Shaping a minibinder against the acetyltransferase YdaF

The surface that this binder covers on YdaF, a putative ribosomal N-acetyltransferase, centres on a helix whose exposed hydrophobic side chains lie between acidic ones. A loop near the target's N terminus borders it on one side, and the C-terminal end of the chain on the other. All structures and binding effects described here are computed predictions, not experimental results.

Target sequence: MIGQVAVRRFPALTVSTPRTEVRQLVAADAEAVDEVFADRQTQRWLPLADSSGQIDGRAWCTELARQRRDSGEGDHWAVVRREDQRVVGCLWTRRTDWGARLTEVSYAIAPHARGYGLAAEAVDAVAIALILEHGFQRVELRVAPGNVASRRVAEKAGFSYEGLLRNAGFVHGARVDLELWSFVSADLR

Starting binder, 63 residues: MEATREEKIETLRELYEELAARYGSSGSTARLLRHLAFALENPDTLTPEILDRLIEFLEEVLA

The two are predicted to dock like this:
């Protein structure tokens, strides 16, 4: 009768697309990650900061990512532009439910790399890899309604709109609704 | 008995080629084919578990 309970690490993920590679972050990526998270437009929509309002790129690339991988809660990835091998963004999970085989992803792209569709390309590839290679059945995006750029990413990455989650978000001290978007295994059949 | 990792990679390649021959112009199929092409170009990331999942999925698609 003893159930088989195992500590599940979040699976290692590496994917390539025509213009990006998504891989695990390393300590050397810290400066690029600092640039991504220091950006004012990025900070406007990311509720990651507590009272300090800051994300430490070194911690993001090392101990924070390691803790989430080891616990199975998720992971943090680099979005690398293949043309010049620069880290131009971050992609990470926000919550993972192993019983339901679902996770939620979030992303941010550095200002100099925005407007070229790299976020949608990377998000699409990661969602596909999570489903095909790692047994997930559902990948979610949550979008604040005023964040038109993120809605376009969800659309271009092939996610389907499912509805409005009332009071589901917290941005700069205020409750906000969040749009729920999903990509599921049936979308690849 | 159980296929080796290299045999599973070859099976995946054969299924990839069949998928491309049968469906090659659809939007979702194009994304799937692109994913598989890059995976096959980087086989070090293809553990036996990942290969089994990919093979099973493609066999269902092609059934």
């Amino acid at each position: 009768m003893i159930g088989q309970v195992a500590v599940r690490r979040f699976p290692a993920l590496t994917v390539s697309t025509p213009r990006t590679e998504v891989r695990q972050l390393v300590a050397a990526d810290a400066e690029a990650v600092d640039e991504v998270f220091a950006d004012r437009q990025t900070q406007r929509w990311l509720p990651l900061a507590d009272s300090s309002g800051q994300i430490d790129g070194r911690a993001w690339c090392t101990e924070l990512a390691r803790q989430r991988r080891d616990s199975g809660e998720g992971d943090h990835w680099a979005v690398v532009r293949r043309e010049d091998q620069r880290v131009v963004g971050c992609l990470w999970t926000r919550r993972t439910d192993w019983g339901a085989r679902l996770t939620e992803v979030s992303y941010a792209i550095a200002p100099h790399a925005r407007g070229y569709g790299l976020a949608a390309e990377a998000v699409d590839a990661v969602a596909i890899a999570l489903i095909l290679e790692h047994g997930f059945q559902r990948v979610e995006l949550r979008v604040a309604p005023g964040n038109v750029a993120s809605r376009r990413v969800a659309e271009k990455a092939g996610f389907s709109y499912e509805g409005l989650l009332r009071n589901a978000g917290f941005v700069h001290g205020a409750r906000v609704d969040l749009e729920l978007w999903s990509f599921v295994s049936a979308d690849l059949r | 008995m159980e296929a080796t990792r290299e045999e599973k990679i070859e099976t995946l390649r054969e299924l990839y080629e069949e998928l491309a021959a049968r469906y090659g112009s659809s939007g979702s199929t194009a994304r799937l084919l692109r994913h598989l092409a890059f995976a096959l170009e980087n086989p070090d990331t293809l553990t036996p578990e990942i290969l089994d999942r990919l093979i099973e999925f493609l066999e269902e698609v092609l059934a």

The binder presents its second and third helices. From the second, Arg31 pairs with target Asp124, His35 lies across the central target helix, and Phe38 covers the N-terminal loop. From the third, Leu54 and Phe57 meet target Leu132. Each design is made from the running best, initially this starting sequence, and compared with it.

The first design combines S28N, R53L and E60Q. Binder Ser28, in the second helix, grazes target Asp187; in the third helix, Arg53 rests on target Glu133 and His134, and Glu60 forms a salt bridge with target Arg189. The combination is predicted to be damaging. Asn28 gains a hydrogen bond to the backbone of target Asp187, but Leu53 and Gln60 make only glancing contacts. The lost packing and charge pairing plausibly outweigh the new bond.

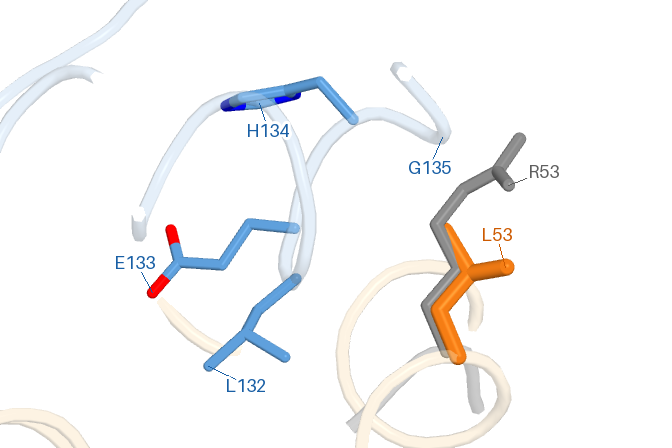
R53L is shown beside target Leu132, Glu133 and His134, with the old side chain gray, the new one orange and target residues blue. Each close-up shows one of several predicted models, with close polar atoms joined by dashes; some don't hold up in repeat predictions, and the text doesn't count them.

The next design makes one replacement, L54M, where the binder's leucine sits against target Leu132 and Glu133. It is predicted to be advantageous and becomes the running best. Methionine touches the same residues, so the contacts do not explain the gain, although its longer, unbranched chain may fit them more easily.

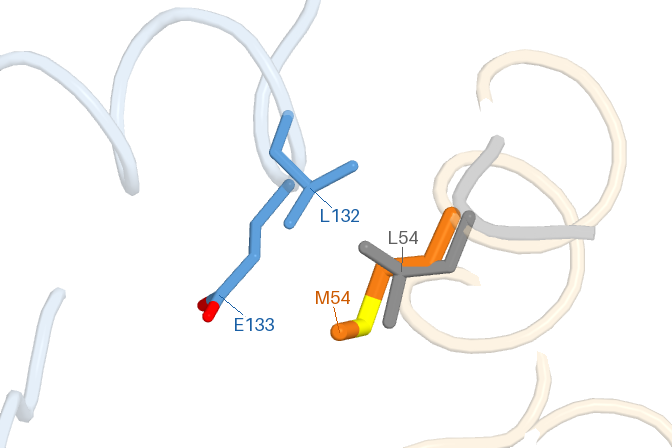
L54M is shown with target Leu132 and Glu133.

R31K, T45N and E60D come next. Binder Arg31 pairs with target Asp124 and leans on Phe183, loop residue Thr45 touches target Thr14, and Glu60 pairs with target Arg189. Together the replacements are predicted to be advantageous, and all are carried forward. Both salt bridges survive. Lys31 also lies against target Ile128 and bonds to the backbone of Ala157, while Asn45 only brushes target Thr14. Keeping each charge on a smaller side chain may improve the fit, but no replacement can be credited alone.

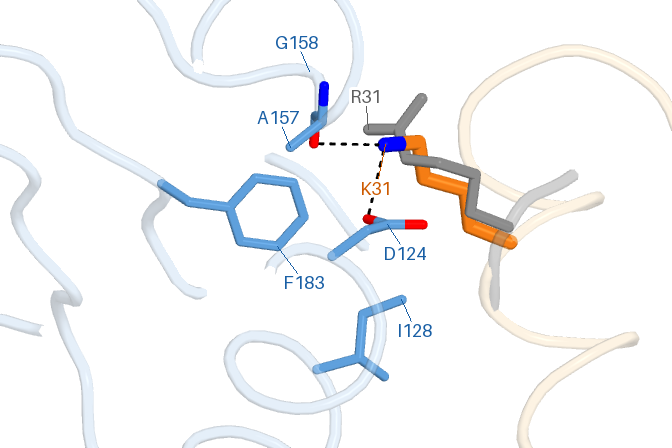
R31K is shown among target Asp124, Ile128, Ala157 and Phe183.

Another design carries S28V, L32W and I50N. In the running best, Ser28 contacts target Leu188, Leu32 in the second helix contacts target Leu132, and Ile50 in the third contacts target Glu133 and His134. This set is predicted to be severely damaging. No reliable bound arrangement emerges, so the new contacts are unknown. Tryptophan may crowd the interface, or asparagine may poorly replace the packing of isoleucine.

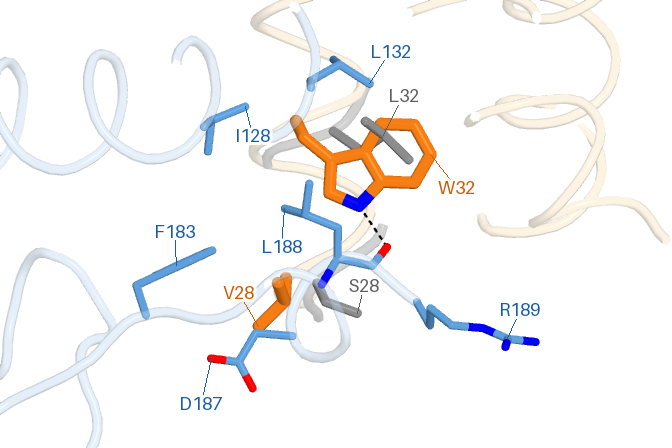
L32W and S28V are shown near target Ile128, Leu132, Asp187 and Leu188.

L32G, H35N and V61A are then tried together. Binder Leu32 meets target Leu132; His35 covers target Ile128, Ala129 and Leu132 and hydrogen-bonds to Glu133; and Val61, in the third helix, skims target Leu188 and Arg189. The effect is predicted to be strongly damaging, and the binder cannot be placed with confidence. All three side chains shrink, which probably removes packing surface, and glycine may also loosen the second helix.

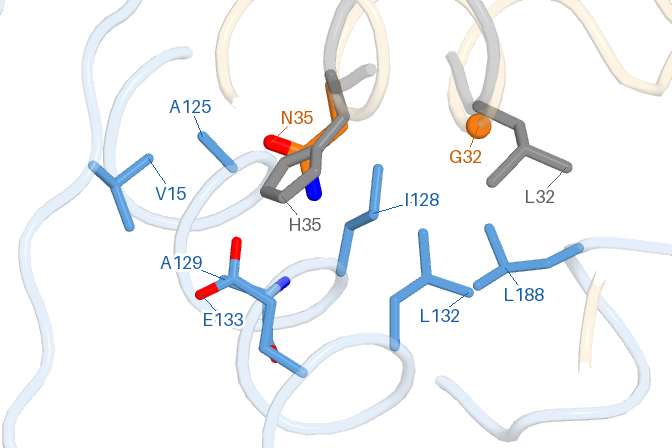
H35N and L32G are shown with target Ile128, Ala129, Leu132 and Glu133.

The following design introduces S28D, I50R and F57S. Binder Ser28 touches target Leu188, Ile50 touches target Glu133 and His134, and Phe57 spans target Leu132, Leu188 and Arg189. These replacements are predicted to be highly damaging. Again there is no dependable model of the complex. Losing an aromatic ring from between two target leucines is one likely cause, though either new charge could contribute.

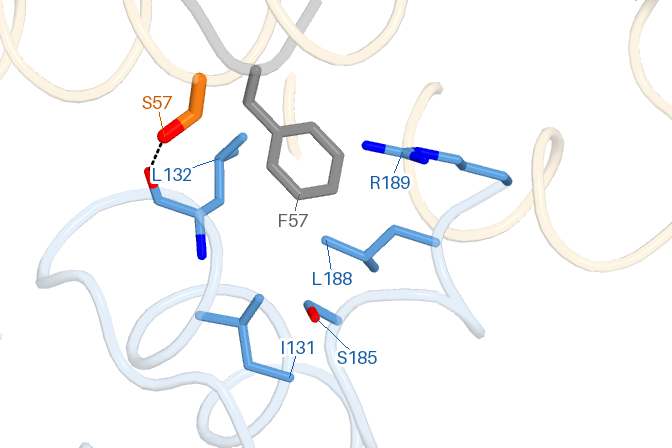
F57S is shown with target Ile131, Leu132, Leu188 and Arg189.

F57E, on its own, replaces that same binder ring where it meets target Leu132, Leu188 and Arg189. It is predicted to be damaging. Glu57 retains only target Leu132, and binder His35 loses its contact with that leucine. Because the replacement is isolated, it suggests that this mostly nonpolar patch prefers a broad hydrophobic group to a carboxylate, even with an arginine nearby.

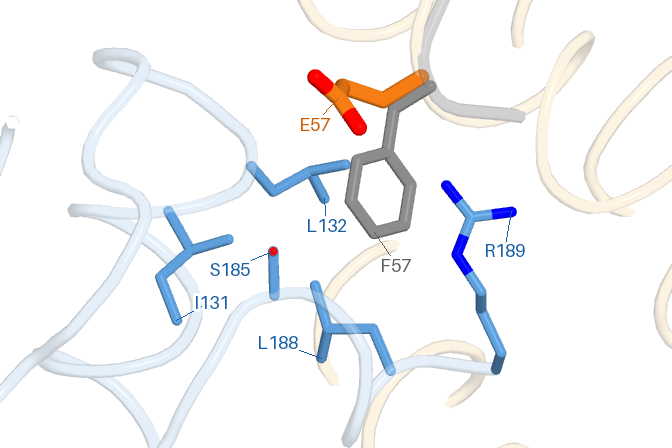
F57E is shown beside target Leu132, Leu188 and Arg189.

S28D and R34K both alter the binder's second helix, where Ser28 rests on target Leu188 and Arg34 lightly touches target Asp124. The pair is predicted to be damaging. Lys34 reaches target Pro18, while Asp28 leaves target Leu188 and just grazes Asp187 and Arg189. Repulsion between the new aspartate and target Asp187 is a possible explanation, but the lysine's share cannot be separated.

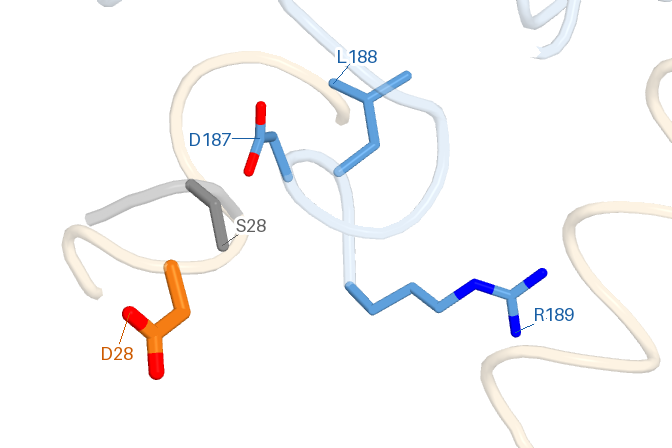
S28D is shown near target Asp187, Leu188 and Arg189.

The next pair is L36P and R53K. Binder Leu36, in the second helix, has marginal contact with target Leu132, and Arg53 lies on target His134. This design is predicted to be damaging. Pro36 settles against target Leu132 and Lys53 against target Glu133. Other contacts appear too, but binder Lys31 loses its packing against target Asp124 and its bond to Ala157. Proline lacks the amide hydrogen that a helix uses for hydrogen bonding, so distortion may cost more than the added contacts return.

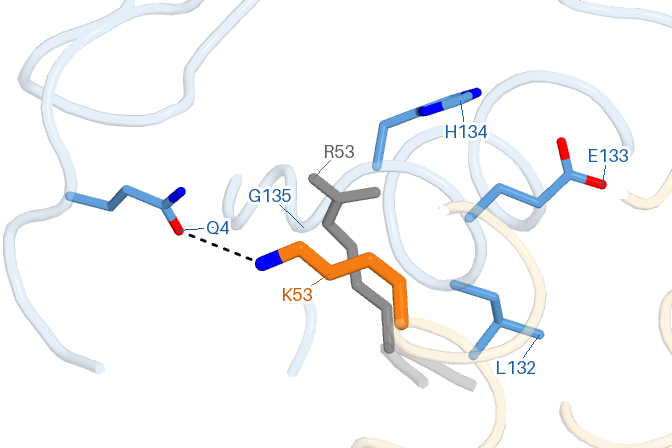
R53K is shown with target Leu132, Glu133 and His134.

S28M, K31M and F57E make up another design. Binder Ser28 contacts target Leu188; Lys31 engages target Asp124, Ile128 and Ala157; and Phe57 covers target Leu132, Leu188 and Arg189. The result is predicted to be severely damaging. Met28 finds no lasting partner, and Met31 touches target Asp124 with neither salt bridge nor hydrogen bond. Glu57 meets target Leu132 and pairs with Arg189, while binder Leu32 and His35 leave target Leu132 and binder Leu58 reaches it. The penalty exceeds that of F57E alone, implicating one or both methionines, perhaps through the lost charge at position 31.

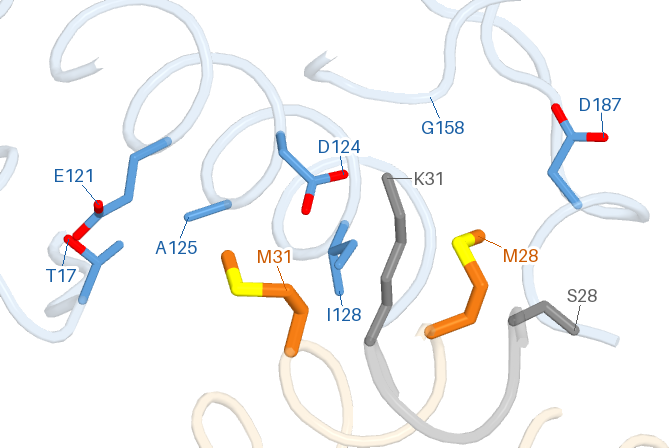
K31M and S28M are shown with target Asp124, Ile128 and Asp187.

L32S, H35W and N45H follow. Binder Leu32 touches target Leu132, His35 lies along the central target helix with its bond to Glu133, and Asn45 brushes target Thr14. Collectively they are predicted to be strongly damaging. Ser32 bonds to the backbone of target Leu188, and His45 to target Glu133. Trp35 covers the helix and extends to target Val15, but lacks the histidine's hydrogen bond. Binder Phe38 loses target Ser16 and Met54 loses target Leu132, so the larger ring may be pushing its neighbours away.

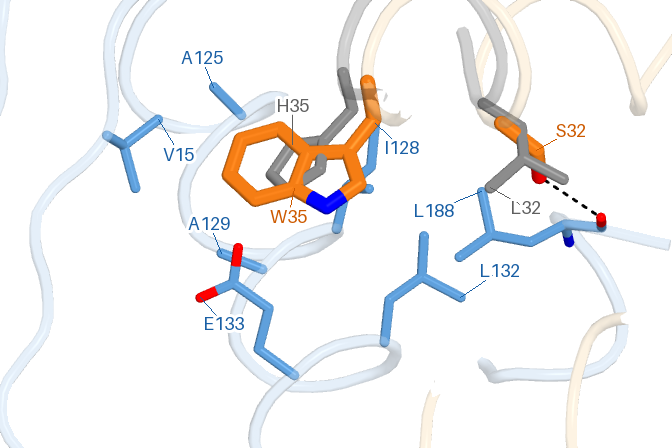
H35W and L32S are shown with target Val15, Leu132, Glu133 and Leu188.

L32V and F38I change the binder leucine beside target Leu132 and the ring lying over target Ser16, Thr17 and Pro18. They are predicted to be tolerated, with essentially no change, and the running best stands. Val32 shifts to target Leu188, Ile38 keeps only target Ser16, and binder Met54 loses target Leu132. Either full coverage of the loop is dispensable or the valine compensates.

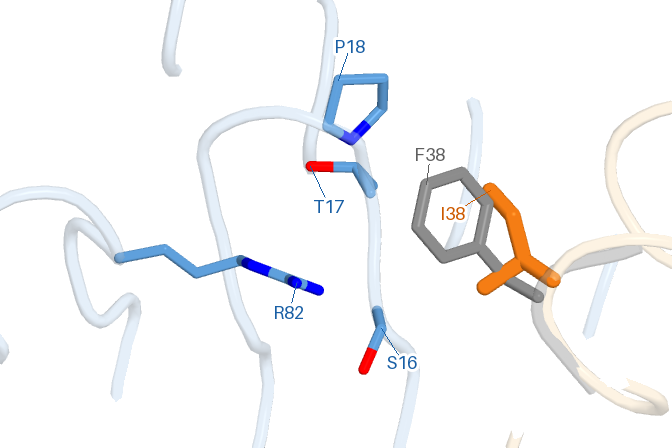
F38I is shown beside target Ser16, Thr17 and Pro18.

L32V is next paired with R53N, replacing binder side chains that rest on target Leu132 and His134, respectively. This pairing is predicted to be advantageous, and both replacements enter the running best. Val32 again meets target Leu188. Asn53 lies against target Glu133 and His134 and hydrogen-bonds to the Glu133 backbone, while the backbones of binder Met54 and target Leu132 also bond. Binder His35 gains packing with target Glu133, though Lys31 loses its bond to target Ala157. The short amide may suit the exposed backbone at the end of the target helix, but its effect is not isolated.

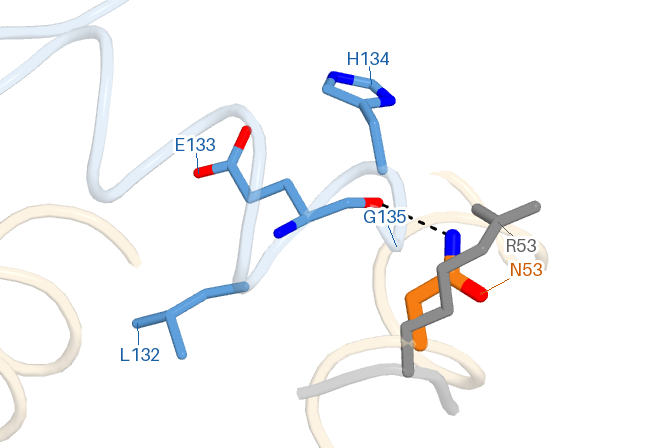
R53N is shown with target Leu132, Glu133, His134 and Gly135.

A further design carries H35I, F38H and M54W. Binder His35 contacts target Ile128, Ala129, Leu132 and Glu133; Phe38 covers target Ser16 through Pro18; and Met54 sits on target Leu132 and Glu133. The changes are predicted to be highly damaging. Ile35 touches only target Ala125 and Ile128, and His38 moves to target Val15 and Ser16. Trp54 bonds to target Glu133 but loses the backbone bond to Leu132. The binder seems to sit differently, perhaps because isoleucine cannot supply the histidine's hydrogen bond or tryptophan needs more room.

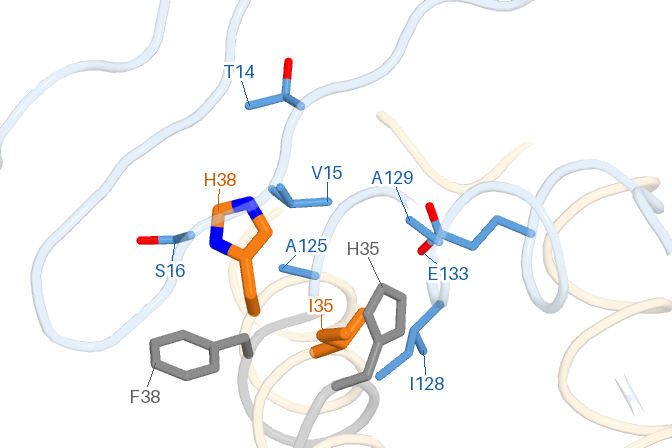
H35I and F38H are shown with target Val15, Ser16, Ala125, Ile128 and Glu133.

F38L, F57H and V61F are tried next. Binder Phe38 lies on target Ser16 through Pro18, Phe57 on target Ile131, Leu132, Leu188 and Arg189, and Val61 on target Arg189. The design is predicted to be damaging. Leu38 scarcely reaches the loop and His57 retains only target Leu132, although Phe61 meets target Leu188 and Arg189. The narrowed contact at position 57 resembles that of F57E, consistent with a need for hydrophobic bulk there.

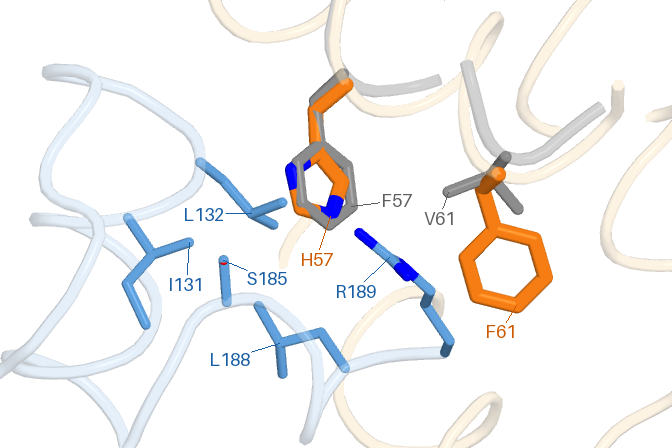
F57H and V61F are shown near target Ile131, Leu132, Leu188 and Arg189.

R22K, S28G and V61I place one replacement in each binder helix. Arg22 has no persistent target contact, Ser28 touches target Leu188, and Val61 touches target Arg189. The set is predicted to be advantageous and is kept. Lys22 still has no stable partner, Gly28 grazes target Asp187 and Leu188, and Ile61 grazes target Leu188 and Arg189. Elsewhere, binder Lys31 regains its bond to target Ala157 and meets Phe183, and Asn45 settles on target Thr14. Removing the side chain at position 28 may let the second helix seat better, although the other replacements could matter too.

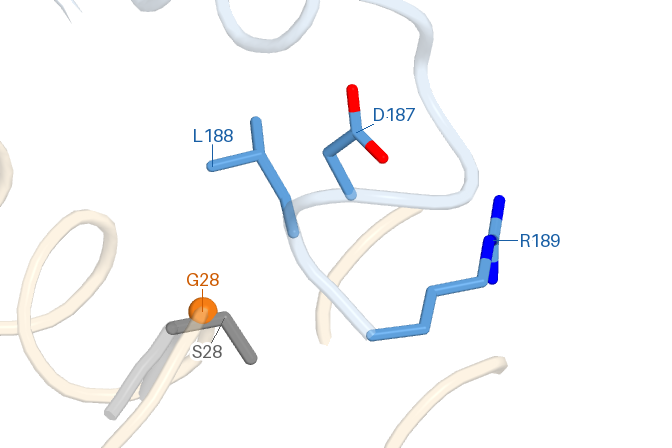
S28G is shown beside target Asp187, Leu188 and Arg189.

This design is the best overall, with the sequence: MEATREEKIETLRELYEELAAKYGSSGGTAKVLRHLAFALENPDNLTPEILDNMIEFLEDILA

It carries R22K, S28G, R31K, L32V, T45N, R53N, L54M, E60D and V61I. Relative to the start, these replacements are together predicted to be strongly advantageous, and the interface is modelled with confidence.

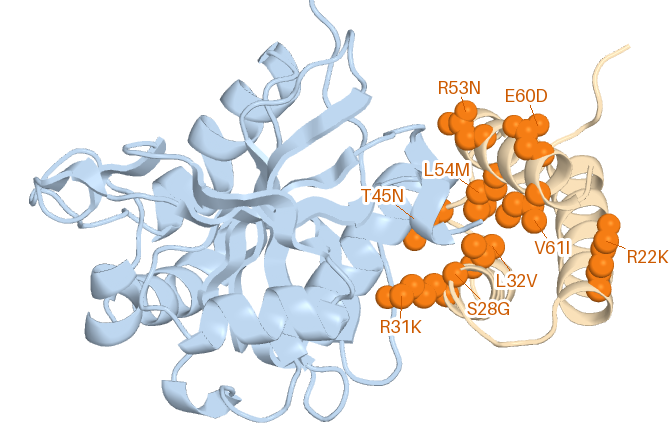
The whole final complex is shown with the target pale blue, the binder pale orange and side chains that differ from the start as orange spheres.

The predictions favor a binder that surrounds target Leu132 with nonpolar surface and satisfies the polar groups around it. On the binder, that means a large hydrophobic ring at 57, methionine rather than leucine at 54, a modest aliphatic residue at 32, and histidine at 35 to combine packing with a hydrogen bond to target Glu133. Positive side chains at binder positions 31 and 34 pair with target Asp124, while Ile50 and Asn53 engage the end of the central target helix. Binder Phe38 covers the target loop, though isoleucine is tolerated there alongside Val32.

The predictions most directly disfavor glutamate in place of binder Phe57. With less certainty, because the replacements come in groups, they also argue against other polar residues at 57, anything larger than serine at 28, losing the charge at 31 or 60, replacing His35, tryptophan at 32 or 54, and proline within the second helix.